# A minibinder against cobalt-precorrin-6A reductase

The starting design is an 80-residue minibinder modelled against cobalt-precorrin-6A reductase from Alphaproteobacteria.

Starting design: ESFLMIYKKEDDGTFSIILLLPDEEVRIKKEDDVELSVDGNHIIVKVNGKVYRLPPQENEEDAREVMEAMKMLVEFLKSQ

Target: MRPQPIPTHRLPILRIWAGTRAGVRLAEAAAARFGDGREGGGLVVVVALAGAATVPRGCRVDAIGGGPADLAGAAAAIDALDPFDRAGVKAVRDAAQAAGVQHLGFRPPVWHRHPLDRWVEVRDLAGAAGAVASIARTVLLSLPERDLDPFEAVGGLRFPVRLTRAPVRWDRPERFAPTLCPGPSCREAEIRLLRATGAQAVVMRATGAEEDAPLVLAARSLDLPVVMIRRPTERGEVPARSVDAALDWVEAILAGISRRSSDVPAWR

Predicted starting complex, target first:
């Protein structure tokens, strides 16, 4: 009979805020590489589903109230949030700093522009509103309800608005025509949407997200211009652009923990 | 399979809802009689007595949430 291993401390916790499908994949990859019971175990992956629809395999999922304040005692934190969720990114970053927990942003690359793409790149919502007036008269907006105000000032245009869920309020349907698109998106469905709305251009954010790519492909297929809002510049640390880069960062942190524990039994 | 529901201004200045189903397109006008209900995972739309069974949602709760969004769009149309 093998001797019982002598535990030296609880397994370290990696906390991940998964705001996209890519974030869910990161969490699953972390669990596969470092998780309890795999590759000898090395950490527990705890995930906050910060807008992601899929529960990551091999991870412990936070209750709905698992916010940034719960970082105490974590070995590391990764925010895989939507890069346009500036408040969420700031909240996680600030909480990690306050708790003395190392933090990494996970931001997969933006989409590469295809030669057939007709992108007009702009810095922000104000730039997008300015650009649409010279491009088209019916412009599909793939933006949250809270971001429509800058387009109110652009006279003489019609704005179909792509929605995936019920609007909270809708008091300007003549200017902002809601379009309900429940369920998963694909290129063909987005082509149908663009044709049915009479869209002559699209406004969208450069998220780089798998979830948003079908609209890019649809606009390309219909030879429509896209006003592409650039991803916000991040201050401070360079984010990881790939799962492998993020996991290498985690591995380095785990190696540092093992060295600091050198006056206790080593991990097996 | 999915559906789309589109609020559209017509060439004559009136508004319509276009319900795009996998195999047909249903145009709904302000004056049309529209009833919405849920049957399991399906949303049922009745337009002037004609019944349309929409593609299923993942579960009944999702179907109800989508139905409530559709009701809001119909109310917007009727308020014009």

The binder's first strand pairs with a target strand, with backbone hydrogen bonds from M5 to target L180 and from Y7 to target P178. Binder L4 and I6 reach a target helix around L193, while the binder's helix lies across target A166, P167, W170, P178, L180 and P182. All mutations are in the binder, and residues numbered above 80 belong to the target. Every structure and every effect on binding described here comes from computation rather than experiment.

## The binder's strands

Round 1 combines M5I and I6F. M5 contributes its backbone bond, and I6 rests against target T179, L193, A196 and T197. Predicted binding is weaker. I5 keeps the bond and adds packing on L180, but F6 loses L193. The ring may fit poorly between the target's strand and helix, though neither mutation is tested alone.

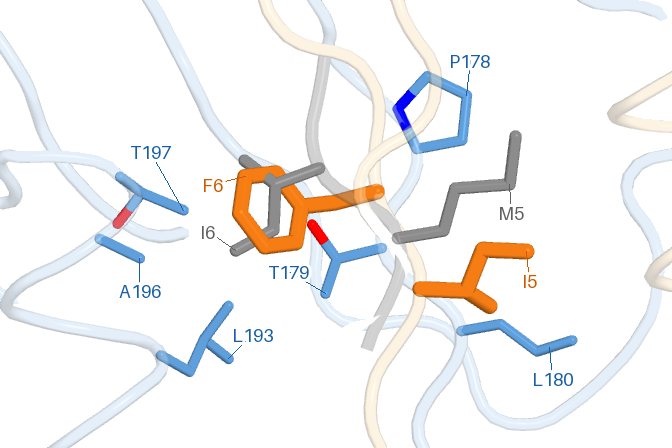
M5I and I6F beside target T179, L180 and L193, with old side chains gray, new ones orange and target residues blue. The close-ups each come from a single predicted structure, whose polar contacts are dashed; the text goes by what most predictions agree on, which may be fewer bonds.

Round 2 puts I6S at the same site and adds F15Y on the second strand, where F15 touches target E174. The pair ranks about level with the start, which remains the running best. S6 gives up the target helix but hydrogen-bonds to T179, perhaps in compensation, and Y15 still touches E174.

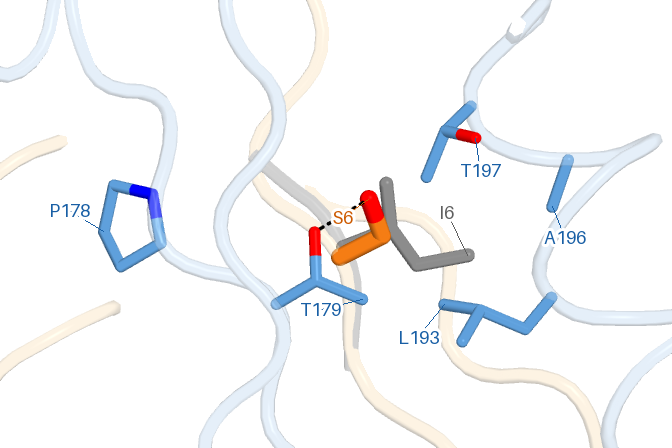
I6S among target T179, L193, A196 and T197.

## The binder's helix

Round 3 makes A69T and M72L. A69 sits against target A166 and L180, and M72 against P167. The variant ranks far lower. T69 keeps alanine's partners, while L72 only grazes P167 and V168. A hydroxyl in nonpolar surroundings or the loss of methionine's reach could be responsible.

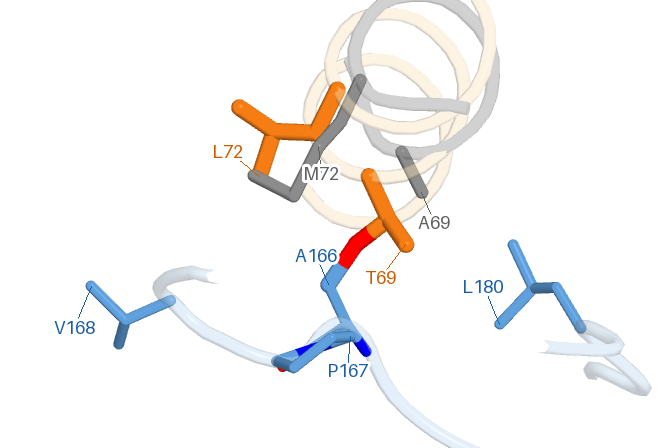
A69T and M72L near target A166, P167, V168 and L180.

Round 4 pairs L73F with Q80V. L73 contacts target P178, and the terminal Q80 just brushes P173. Predicted binding is essentially unchanged, and neither mutation is kept. F73 spreads over P178, T179 and L180, while V80 has no steady partner. A broader footprint evidently need not help.

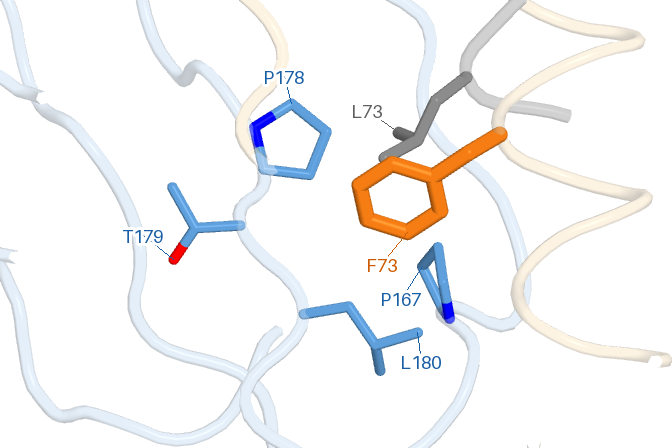
L73F beside target P178, T179 and L180.

Round 5 tests A69R alone, replacing the methyl group that meets target A166 and L180. It is expected to reduce affinity. R69 hydrogen-bonds to the backbone of T164 and retains L180 but loses A166, suggesting that a long, charged side chain suits this nonpolar patch poorly.

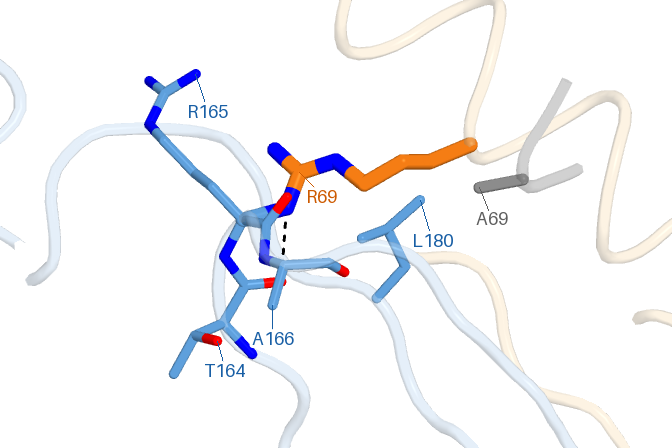
A69R with target T164, R165, A166 and L180.

## The edges of the paired strands

Round 6, still on the starting design, makes I6V and K8R. I6 spans target T179 and the target helix, while K8 hardly reaches A196. The ranking stays about the same, so the start is retained. V6 keeps only T179 and T197, R8 bonds to the backbone of A196, and binder K9 loses its salt bridge to E174. Gains and losses may cancel.

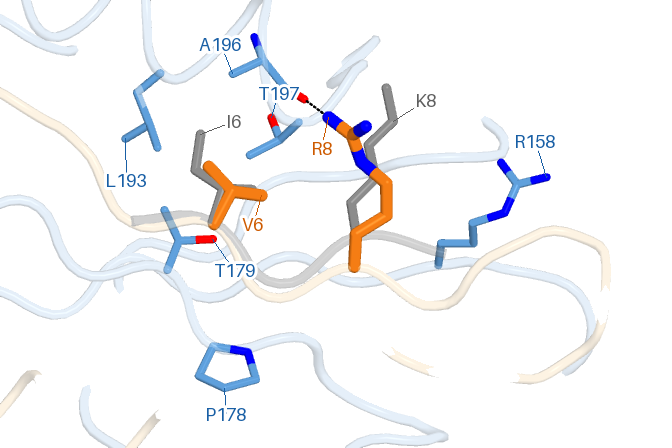
I6V and K8R near target T179, A196 and T197.

Round 7 introduces F15W, where phenylalanine leans on target E174. Predicted binding is improved, and this becomes the running best. W15 touches P173 as well as E174, probably because the larger indole can extend to the proline ring, which neither phenylalanine nor tyrosine contacts.

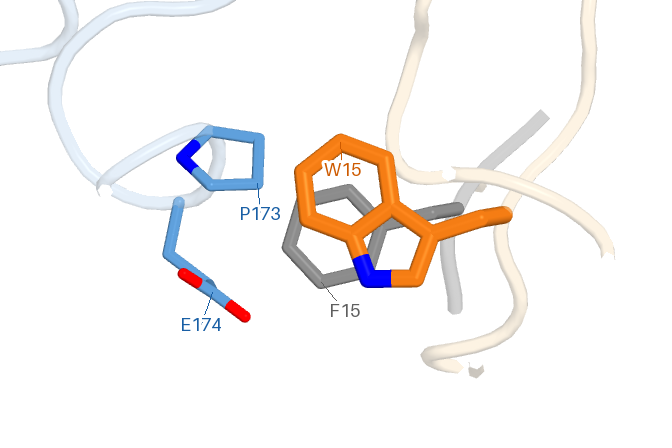
F15W beside target P173 and E174.

Round 8 adds F3N and M70Y. F3, in the binder's opening loop, lies on target P182, and helix residue M70 skims L180. The result is inferior by the score and is dropped. N3 scarcely meets P182, although Y70 now covers it and L180. Binder A69, M72 and L73 lose their contacts with L180, P167 and P178, respectively, and M72 and L73 pick up W170. Either the missing ring at position 3 or this rearranged packing could explain the decline.

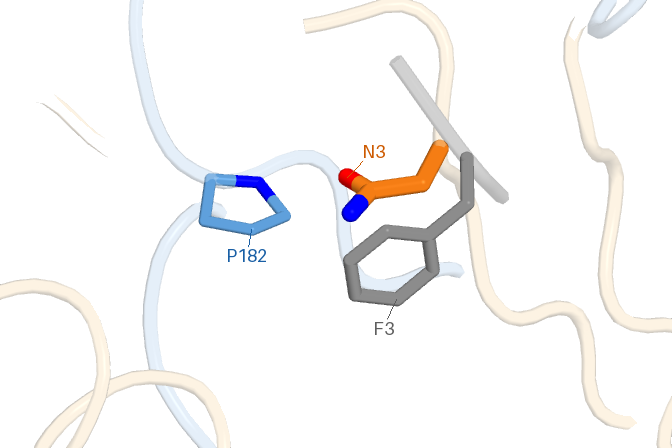
F3N next to target P182.

## The shared face of strand and helix

Round 9 combines I6V and A69V. In the running best, I6 touches target T179, A196 and T197, and A69 touches A166 and L180. Predicted binding is stronger, so both mutations join W15. V6 lets go of A196, and V69 keeps alanine's partners. Elsewhere, binder M72 gains W170 and Q80 hydrogen-bonds to E174. Valine may fill the space at 69 without threonine's polarity or arginine's length, but its effect is not isolated.

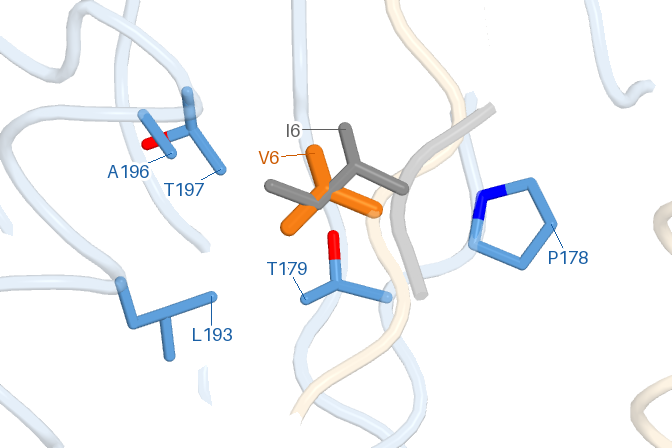
I6V among target T179, A196 and T197.

Round 10 makes Y7F, removing the hydroxyl from a ring that contacts target P173, A177 and P178. The variant ranks lower. F7 preserves the backbone bond and the proline contacts but loses A177. The hydrogen bonds from binder K8 to A196 and Q80 to E174 also disappear. The hydroxyl may help seat the ring against A177.

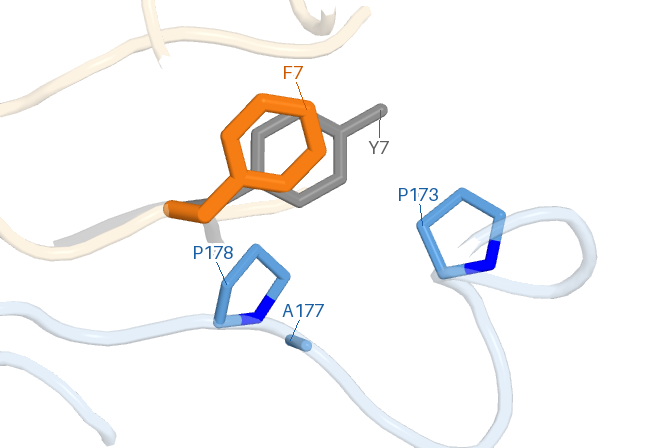
Y7F with target P173, A177 and P178.

Round 11 tries F76V on the helix, where F76 now covers target W170, P173 and P178. Predicted binding is reduced. V76 holds W170 and P173 but misses P178, and the same K8 and Q80 bonds are lost. Valine is probably too small to span this cluster of rings.

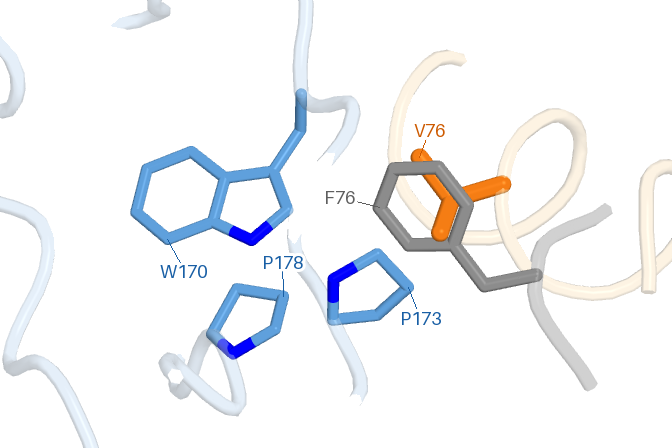
F76V facing target W170, P173 and P178.

Round 12 combines Y7W and L73W. Both original residues touch target P178, and Y7 also meets P173 and A177. Predicted binding is much weaker, leaving the round 9 design as the running best. W7 loses A177, while W73 stretches across W170, P178, T179 and L180. Binder K8 and L21 lose their hydrogen bonds to the target helix, and M72 leaves W170. Two indoles around the same proline may crowd the interface.

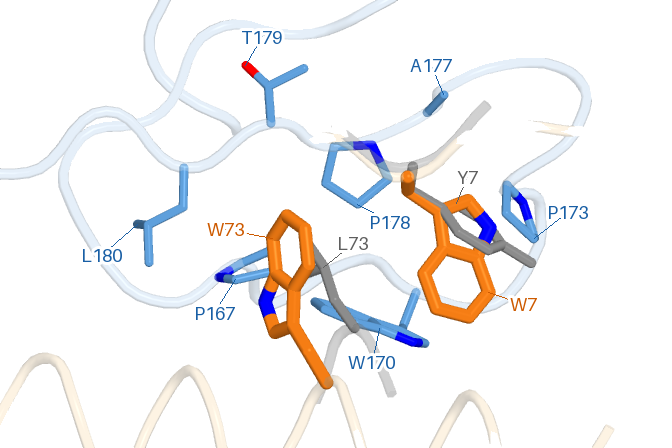
Y7W and L73W around target W170, P173, P178 and L180.

## Along the target's helix

Round 13 makes L4F and L73I. L4, on the first strand, touches target C181 and L193, and L73 rests on P178. The pair is expected to enhance affinity and is carried forward. F4 keeps leucine's partners and adds A189 and E190, while I73 stays on P178. New hydrogen bonds link binder S2 to G183 and binder E24 to R192. Fuller packing against the target helix is a plausible reason, though I73 may contribute.

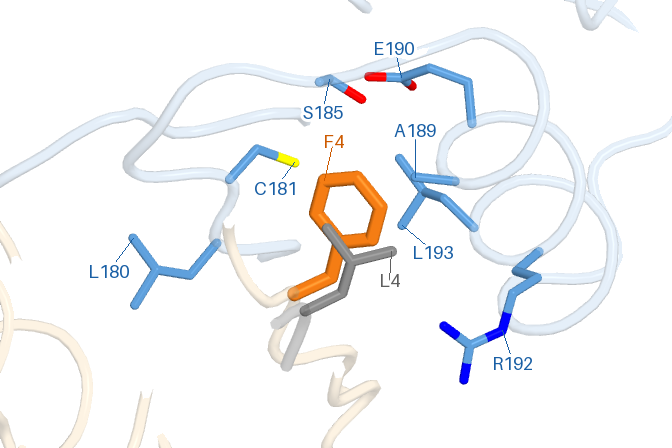
L4F among target C181, A189, E190 and L193.

Round 14 pairs L20I with Q80K. L20, on the second strand, contacts target R192 and A196, and Q80 hydrogen-bonds to E174. Predicted binding is about the same, and the running best stands. I20 loses A196, K80 forms a salt bridge with E174, and binder P22 and E25 gain polar contacts with R192. These additions bring no clear net benefit.

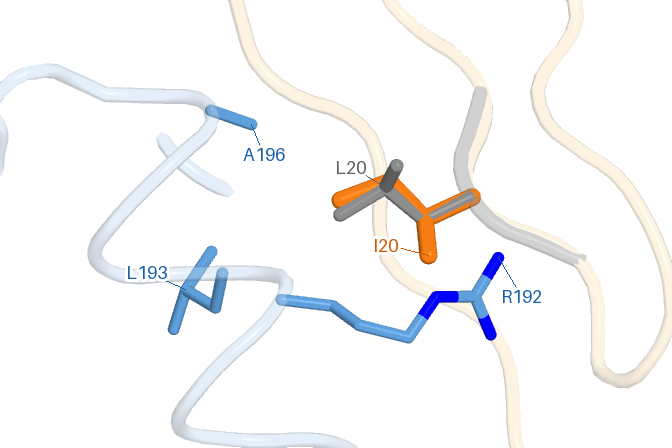
L20I beside target R192, L193 and A196.

## The whole interface

The overall best is the round 13 design, carrying L4F, I6V, F15W, A69V and L73I. It ranks far higher than the start, and its interface is predicted with confidence.

Final design: ESFFMVYKKEDDGTWSIILLLPDEEVRIKKEDDVELSVDGNHIIVKVNGKVYRLPPQENEEDAREVMEVMKMIVEFLKSQ

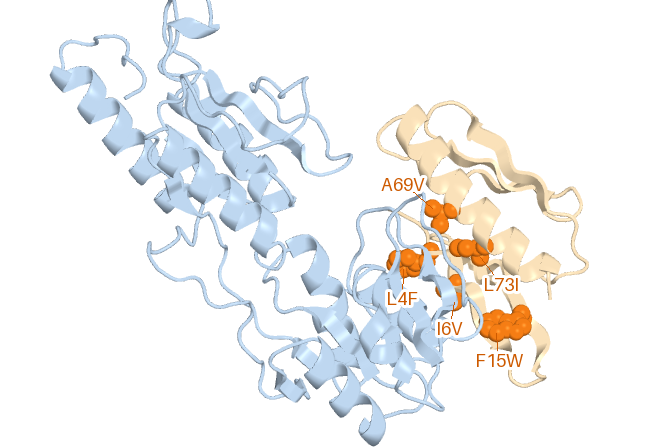
The final complex, with the target pale blue, the binder pale orange and side chains that differ from the start as orange spheres.

The predictions favor a binder strand paired to target L180 and P178 through the backbone at positions 5 and 7, surrounded by well-placed aromatic rings. Single mutations support tyrosine at 7, tryptophan at 15 and phenylalanine at 76, all near target P173. Paired mutations suggest, less firmly, phenylalanine at 3 against P182 and at 4 against the target helix, with methionine retained at 72.

Between these rings, the predictions favor compact aliphatic residues: valine at 6 and 69 and isoleucine at 73, although serine at 6 and phenylalanine at 73 appear tolerated. They disfavor arginine at 69, removing the hydroxyl at 7 and shrinking 76 to valine. Above all, they argue against combining T69 with L72, or placing tryptophans at both 7 and 73.